# Tuning a nanobody against a Burkholderia surface adhesin

The target is a surface-adhesin E family protein, or one domain of it, from an unclassified Burkholderia: MKRLFAPVLVSMVLVGTAHSANWQELTRGDHVRLLVDLGSMKFDSAGFVRAWVKWEYDSPQTWTENIRYKTKVVQYNIDCRGGRFDNPAGYIYRSDGTVATSWDLPSPMKSIVPDSVADVVTTGLCAGSR

The starting binder is a nanobody (VHH): QVQLQESGGGLVQAGGSLRLSCAVSGSIFDIETMGWYRQAPGKQREFVASIAFFGYKDYRDSVKGRFTISRDNAKNTVYLQMNSLKPEDTAVYYCNAKTESAIGTFTTRRYWGQGTQVTVSS

Folding the sequences together gives this model.
């Protein structure tokens, strides 16, 4: 029952396996916190890191005109050596925990821009992989 | 700072077509969506179309089937193909980017271009 207190039992769903999520807070802002799922994190010998990252907002947000959400969970595929990343999968959740939209497609690798969310994520995850 | 530059507006006859472009430059953070809004004289700015970074597209009902939003990730450019134009489509069209920045707060930020005029004559 140790995990009852953790937001680790977020409606998680995201891995599609029997693994328990292990959400660790990476950082936070005024009305949002950013977490990484240590339970599904993967490293490889080529210097890639793959992890699920979650945004938890205090109140509903607008993503598009027709999409209101409170939680965003995005997979990061990070080339730590090349300084690039993509987001091959993700889920956008409404306040009631239902999925508003999702994707599961490769995307073009993007450069990691200083002070971006990707910069924060890679600083935490790539340093751990050295 | 994200900077947006619209182009492709102009004067066109009803039933005609135009293609708007929006080039994105500057500090390109994690752009969540890009979109087009329009404002006719004396009216409030209204949503036209948007595209999420993963390709999900959303449209105002009155433009569905006539307008198509798309993006070219290599050029950091978003397009609005406008077909079967009507006089009611006359407006200044604004490009919009919604981003998230890690600086200080992980805040959602919205950026707007200066606008490009579209005039559809009967």
């Amino acid at each position: 029952m140790k995990r009852l207190f953790a937001p680790v039992l977020v409606s998680m769903v995201l891995v599609g396996t029997a693994h328990s999520a292990n959400w660790q807070e990476l950082t936070r802002g005024d009305h949002v916190r950013l977490l990484v799922d240590l339970g599904s994190m993967k490293f490889d010998s080529a210097g890639f890191v793959r992890a699920w990252v979650k945004w938890e907002y205090d109140s509903p947000q607008t993503w598009t005109e027709n999409i209101r959400y409170k939680t965003k969970v995005v997979q990061y595929n990070i080339d730590c050596r090349g300084g690039r990343f993509d987001n091959p999968a993700g889920y956008i959740y409404r306040s009631d925990g239902t999925v508003a939209t999702s994707w599961d497609l490769p995307s073009p690798m993007k450069s990691i821009v200083p002070d971006s969310v990707a910069d924060v994520v890679t600083t935490g995850l790539c340093a751990g992989s050295r | 700072q994200v900077q947006l530059q619209e182009s492709g507006g102009g004067l066109v006859q009803a039933g005609g077509s135009l293609r708007l472009s929006c080039a994105v430059s500057g500090s390109i953070f994690d752009i969540e969506t890009m979109g087009w809004y329009r404002q006719a004289p004396g009216k409030q700015r209204e949503f036209v179309a948007s595209i999420a970074f993963f390709g999900y597209k959303d449209y105002r009902d009155s433009v569905k089937g006539r307008f198509t939003i798309s993006r070219d990730n290599a050029k950091n450019t978003v397009y609005l193909q406008m077909n079967s134009l009507k006089p009611e489509d006359t407006a200044v069209y604004y490009c919009n980017a919604k981003t998230e920045s890690a600086i200080g707060t992980f805040t959602t930020r919205r950026y707007w271009g200066q606008g490009t005029q579209v005039t559809v004559s009967s």

The site spans target strands carrying Leu34, Trp55, Tyr57, Trp63, Lys72 and Trp103, loops around Asp30 and Asp115, and helical Val117 and Val120. Numbering is sequential along each chain, rather than by an antibody scheme.

All structures and binding effects here are predicted; nothing is measured. Each candidate is compared with the parent sequence, the best design so far, and its replacements carry forward only if it ranks higher.

## Y56D/I103W

Binder Tyr56 in CDR2 rests on target Ile67, and binder Ile103 in CDR3 on target Asp115. What do an acid and a larger ring do here?

Result: Predicted binding is about unchanged, so the parent sequence stays. Binder Asp56 hydrogen-bonds to target Trp63 and Thr101, and binder Trp103 makes a backbone hydrogen bond with target Asp115. Extra bonds need not bring a net gain.

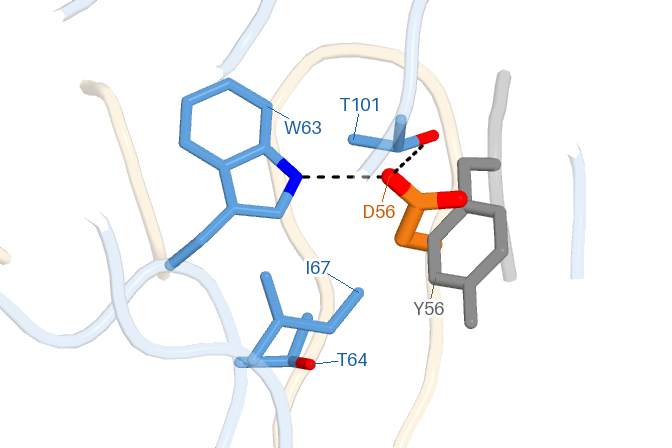
Y56D near target Trp63, Ile67 and Thr101, with the old side chain gray, the new one orange and target residues blue. Here and below, any dashes link polar atoms that lie close in one sampled model; only those that persist from model to model count as bonds in the text.

## T105S/T107R

In CDR3, Thr105 lies against target Asp30, while Thr107 has no lasting contact. How do serine and arginine compare?

Result: This candidate is expected to be a stronger binder and becomes the parent sequence. Binder Ser105 meets target Gly29, and binder Arg107 forms a salt bridge with target Asp30. Pairing opposite charges probably helps, though neither replacement is tested alone.

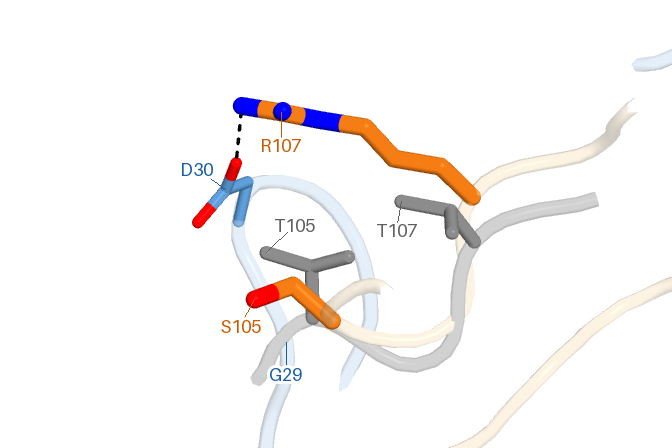
T105S/T107R beside target Gly29 and Asp30.

## E32F/K98W

Glu32 in CDR1 touches target Trp63 and pairs with target Lys72; Lys98 in CDR3 hydrogen-bonds to the backbone of target Thr62. Can aromatic rings stand in for these charges?

Result: The candidate underperforms badly in silico, with no reliable binding geometry. Rings cannot reproduce the salt bridge and may crowd this polar patch.

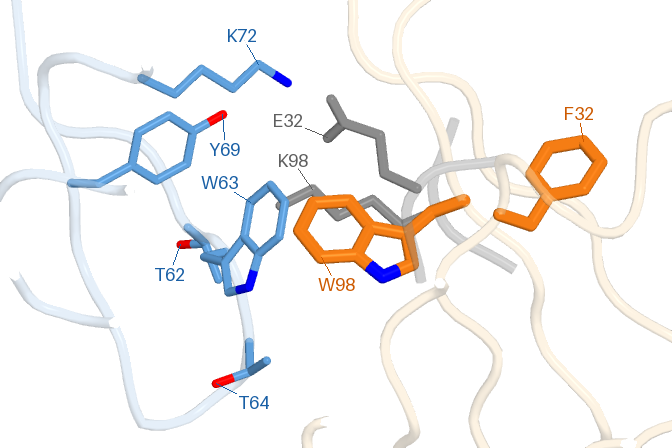
E32F/K98W near target Thr62, Trp63, Tyr69 and Lys72.

## T33D/I103T/R110Y

Thr33 in CDR1 grazes target Trp63, binder Ile103 contacts target Asp115, and Arg110 in CDR3 has no regular partner. What follows when all three change?

Result: It is a poorer predicted binder. Binder Asp33 hydrogen-bonds to target Trp63, Thr103 keeps the old contact, and Tyr110 finds none. Stripping water from the new acid may cost more than its bond returns.

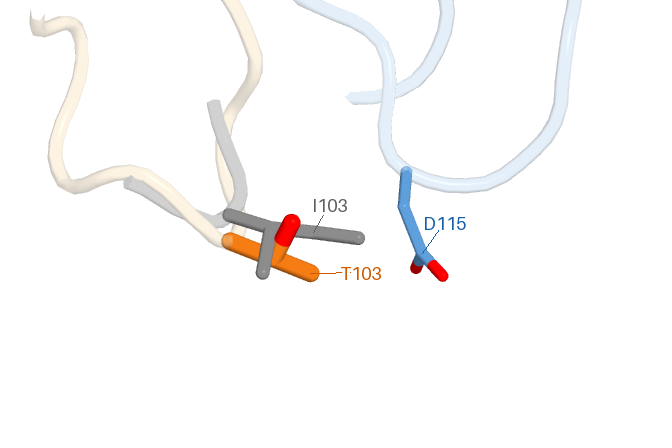
I103T beside target Asp115.

## A102H

Ala102 in CDR3 sits against target Val117. How does histidine fare there?

Result: The replacement is computed to be unfavorable. Binder His102 meets target Asp115 and Ser116 instead, while binder Ile103 and Phe106 lose target Asp115 and Val32, respectively. The larger side chain probably displaces the loop.

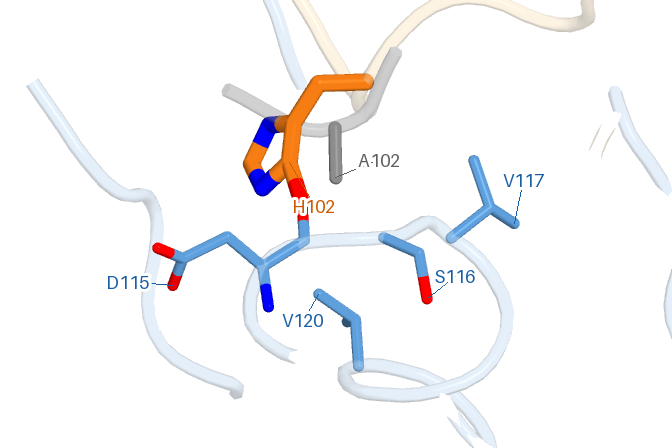
A102H among target Asp115, Ser116, Val117 and Val120.

## D30P/F106N

Binder Asp30 in CDR1 touches target Ser116 and hydrogen-bonds to the backbone of target Val117. Phe106 in CDR3 nestles among target Thr27, Val32, Leu34 and Val117. What do proline and asparagine bring?

Result: The candidate is expected to be a much weaker binder, and its placement is uncertain. Proline lacks a hydrogen-bonding side chain, and asparagine is a poor match for a greasy pocket; either could be responsible.

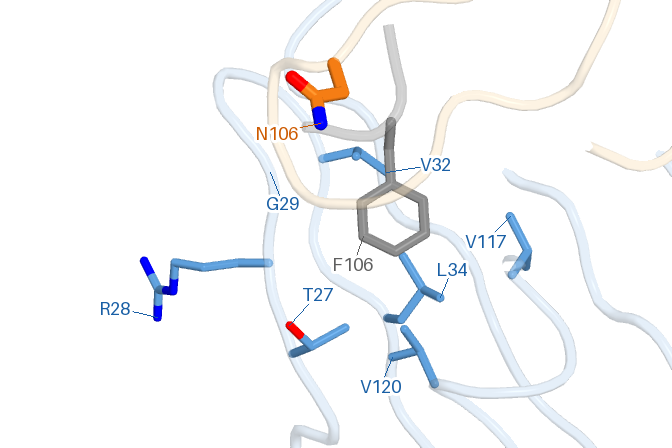
F106N, laid onto the parent's pose, near target Thr27, Val32, Leu34, Val117 and Val120.

## D30L/Y56H/S101N

Binder Asp30 contacts target Ser116 and Val117, binder Tyr56 covers target Ile67 and Thr101, and Ser101 in CDR3 brushes target Val117. What if each CDR takes a replacement?

Result: This is a far poorer predicted binder, without a dependable pose. Leucine cannot keep the aspartate's hydrogen bond, one possible cause among three replacements.

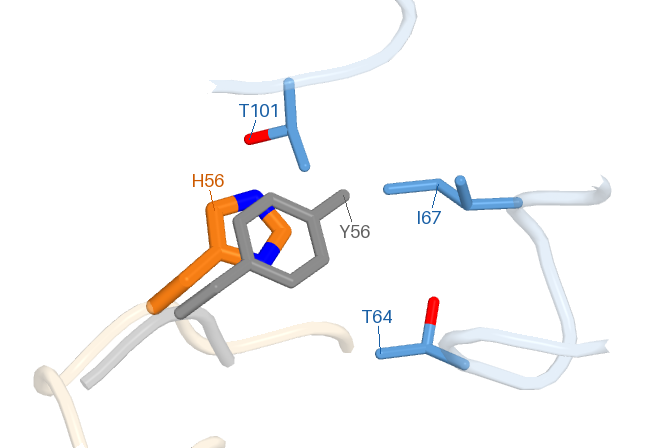
Y56H near target Thr64, Ile67 and Thr101.

## F54L/Y56T

In CDR2, Phe54 lies against target Trp63 and Trp103, and Tyr56 against target Ile67 and Thr101. How do smaller side chains perform?

Result: The pair underperforms in silico. Binder Thr56 hydrogen-bonds to target Thr101, but binder Leu54 leaves both tryptophans for target Ser107. Lost aromatic packing is a likely cost.

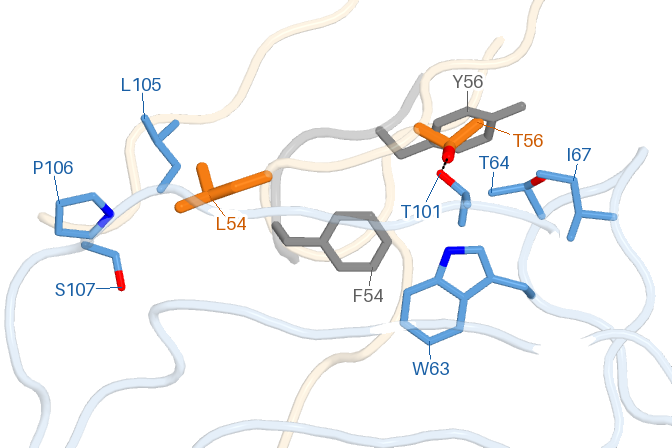
F54L/Y56T near target Trp63, Ile67, Thr101 and Ser107.

## T108I

Thr108 in CDR3 makes no consistent target contact. Does isoleucine make a difference?

Result: The replacement is computed to be favorable and joins the parent sequence. Binder Ile108 reaches target Tyr57 and Gln61, probably because its longer, nonpolar side chain covers surface that threonine leaves open.

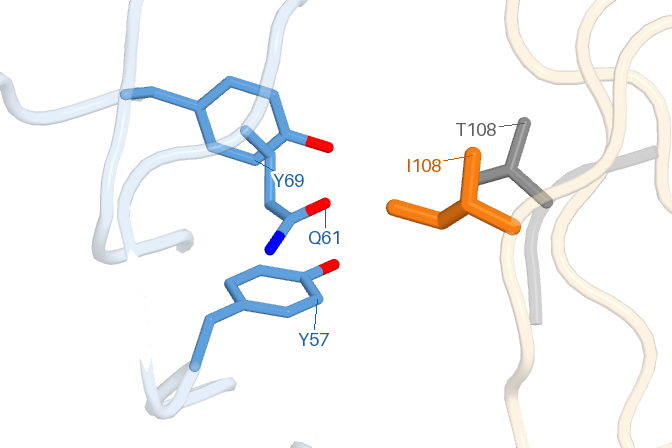
T108I near target Tyr57, Gln61 and Tyr69.

## T33Y/I103R

Binder Thr33 leans on target Trp63, and binder Ile103 on target Asp115. What happens with a ring by the tryptophan and a positive charge by the acid?

Result: The candidate is expected to be a weaker binder. Both replacements keep the same partners, and binder Arg103 forms no salt bridge. The contacts leave the decline unexplained.

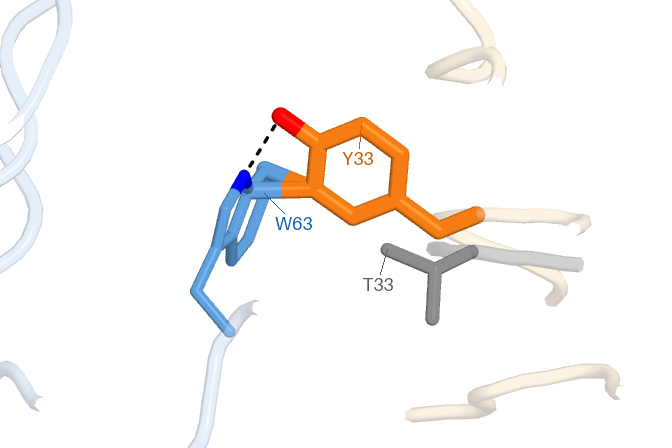
T33Y beside target Trp63.

## T33Y/Y56A/K57T

Binder Thr33 touches target Trp63, binder Tyr56 touches target Ile67, and Lys57 in CDR2 has no steady partner. How does enlarging the first while shrinking the others work out?

Result: The combination is computed to be unfavorable. Binder Tyr33 hydrogen-bonds to the backbone of target Thr62, and all three new residues at least graze target Trp63. Binder Phe54 loses that tryptophan, suggesting a costly rearrangement around it.

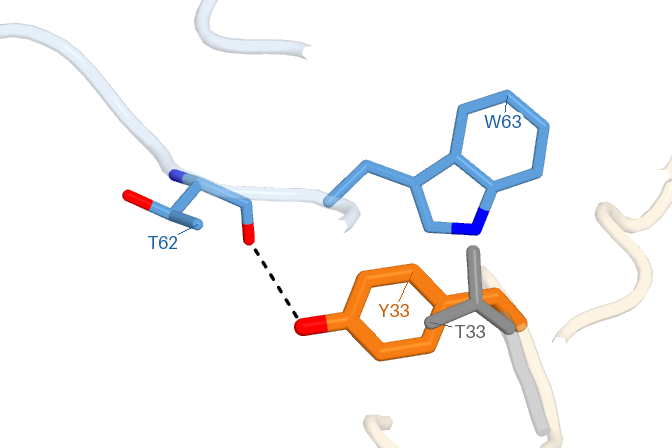
T33Y near target Thr62 and Trp63.

## F29Y/T33V/Y56A

Phe29 in CDR1 rests on target Val113, binder Thr33 on target Trp63, and binder Tyr56 on target Ile67. What do tyrosine, valine and alanine offer?

Result: This candidate outperforms the parent sequence in silico and replaces it. Binder Tyr29 and Val33 keep their partners, Ala56 has none, and binder Glu32 and Phe53 gain contact with target Trp63. Valine, threonine-sized but nonpolar, may suit that ring, although the credit cannot be divided.

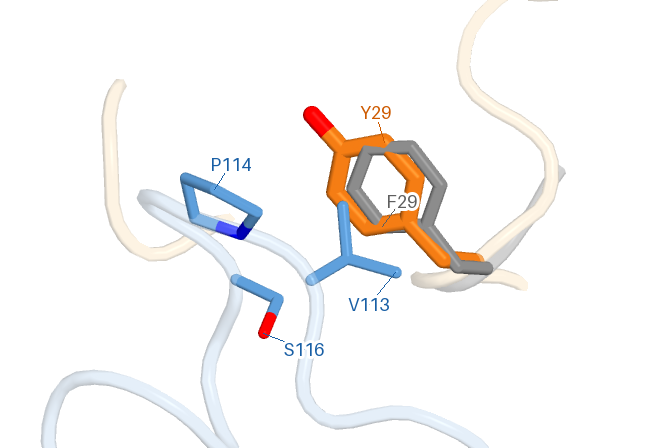
F29Y near target Val113, Pro114 and Ser116.

## D58Q/F106Y

Asp58 in CDR2 skims target Thr64, while binder Phe106 fills the pocket lined by target Val32, Leu34, Val117 and Val120. What comes of a neutral amide and an added hydroxyl?

Result: It is a much poorer predicted binder, with no trustworthy pose. As with F106N, the pocket may resist a polar group, but D58Q could also contribute.

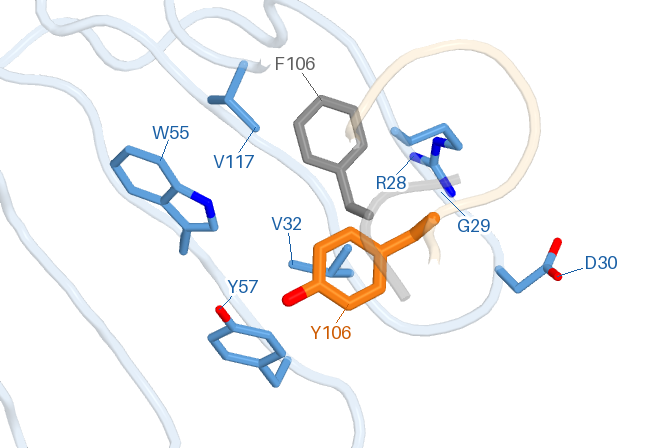
F106Y near target Val32, Trp55, Tyr57 and Val117.

## I103L/R107S

Binder Ile103 contacts target Asp115, and binder Arg107 pairs with target Asp30. How do leucine and serine compare?

Result: The candidate underperforms in silico. Leu103 keeps its contact but Ser107 has none, pointing to the missing salt bridge.

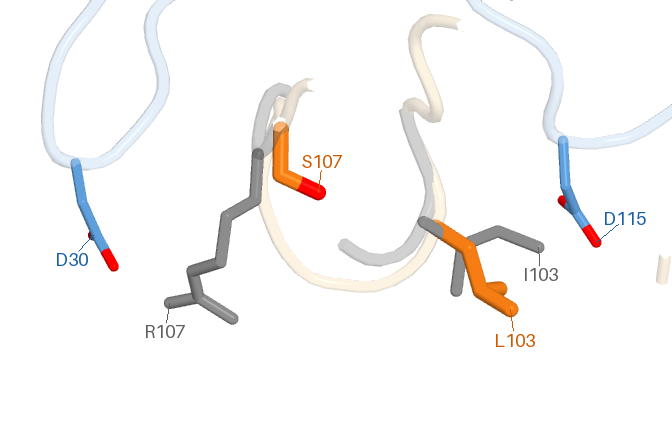
I103L/R107S near target Asp30 and Asp115.

## D30K/F53W

Binder Asp30 lightly touches target Ser116 and Val117; Phe53 in CDR2 meets target Trp63, Asn87 and Trp103. What do a reversed charge and a wider ring do?

Result: The pair is computed to be strongly unfavorable. Binder Lys30 only grazes target Asn87, and binder Trp53 retains just target Trp103. Binder Tyr29, Lys98 and Glu100 also lose contacts, suggesting that the interface shifts.

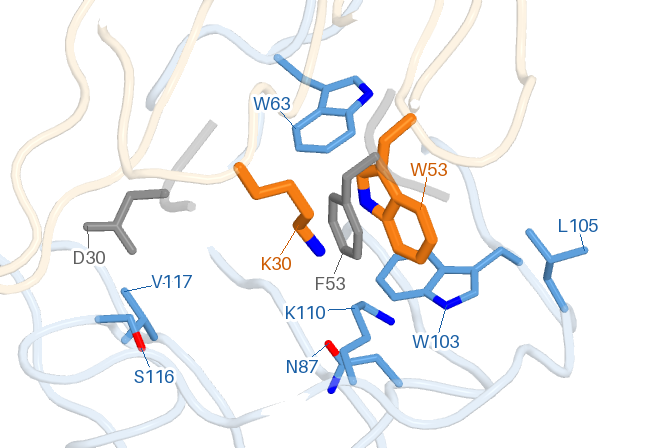
D30K/F53W near target Trp63, Asn87, Trp103, Ser116 and Val117.

## S50N/R107Q

Ser50 in CDR2 brushes target Thr64, and binder Arg107 bridges to target Asp30. Can two amides take their places?

Result: This candidate is expected to be a far weaker binder. Binder Asn50 makes only glancing contact with target Trp63 and Thr64. Binder Gln107 loses target Asp30, and binder Ser105 loses its backbone bond there. Charge again appears important, though S50N may add to the drop.

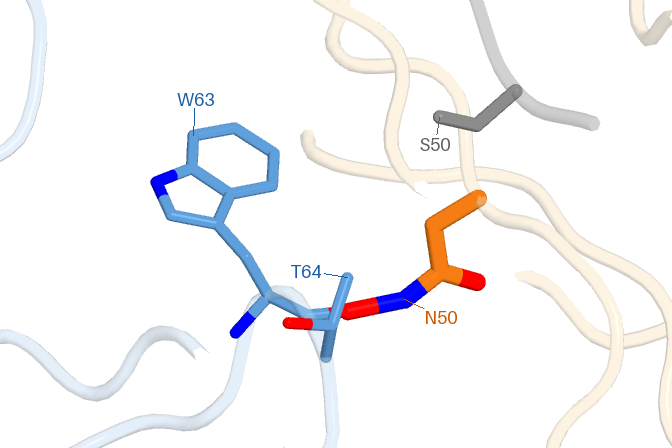
S50N near target Trp63 and Thr64.

## I108V

Binder Ile108 lies against target Tyr57 and Gln61. Does one carbon fewer matter?

Result: Valine gives a poorer predicted binder. It only skims target Tyr57, Gln61 and Tyr69. Like threonine, it seems too short to pack here.

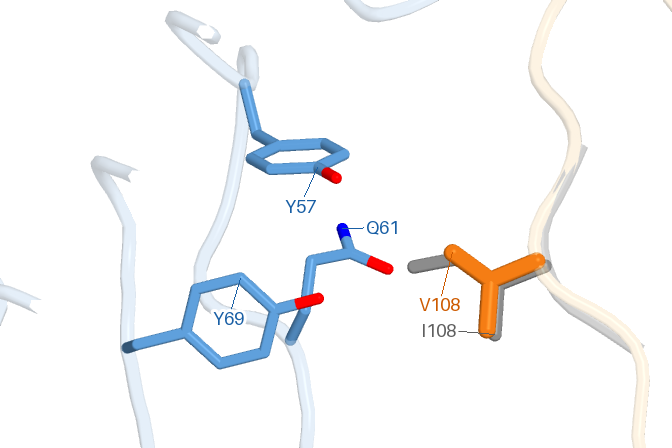
I108V near target Tyr57, Gln61 and Tyr69.

## I28T/T99V

Neither Ile28 in CDR1 nor Thr99 in CDR3 steadily touches the target. What happens when one becomes polar and the other nonpolar?

Result: The candidate is a better predicted binder and is carried forward. Neither new residue makes a steady contact, but binder Asp30 now sits against target Ser116 and Val117, and binder Asp58 against target Asn66. Altered loop shape is a possible, unconfirmed explanation.

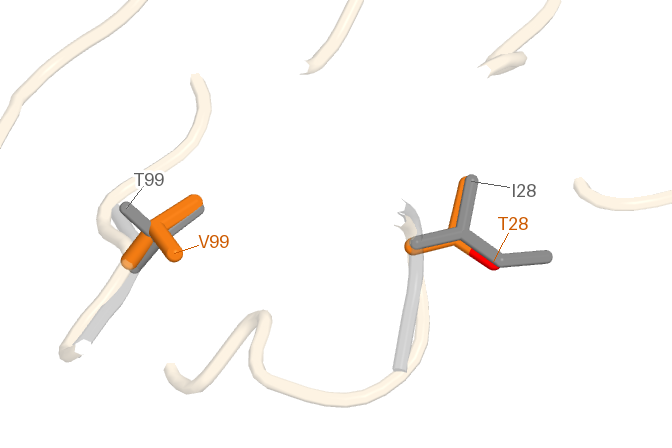
I28T/T99V, with no target residue close enough to be drawn.

## The resulting design

The best design carries I28T/F29Y/T33V/Y56A/T99V/T105S/T107R/T108I. It is expected to be a much stronger binder than the start, with a confidently modelled interface.

Its sequence is: QVQLQESGGGLVQAGGSLRLSCAVSGSTYDIEVMGWYRQAPGKQREFVASIAFFGAKDYRDSVKGRFTISRDNAKNTVYLQMNSLKPEDTAVYYCNAKVESAIGSFRIRRYWGQGTQVTVSS

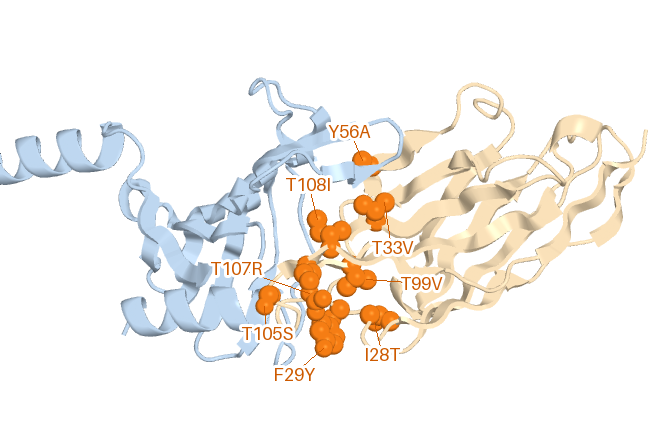
The whole final complex, with the target pale blue, the binder pale orange and side chains that differ from the start as orange spheres.

## What this target wants

The predictions favor nonpolar packing in three places: binder Phe106 in the pocket of target Val32, Leu34, Val117 and Val120; binder Phe53 and Phe54 against target Trp63 and Trp103, with Val33 beside Trp63; and binder Ile108 reaching target Tyr57 and Gln61.

They also favor matched polar partners. Binder Arg107 pairs with target Asp30, and binder Glu32 and Glu100 with target Lys72. Hydrogen bonds link binder Asp30 to the backbone of target Val117, and binder Lys98 to target Tyr69.

They argue against bulk at binder positions 33 and 102, a shorter side chain at 108, polar groups at 106, and giving up the charges at 30, 32, 98 or 107. Only the lessons at 102 and 108 rest on single replacements; the others are inferred from combinations.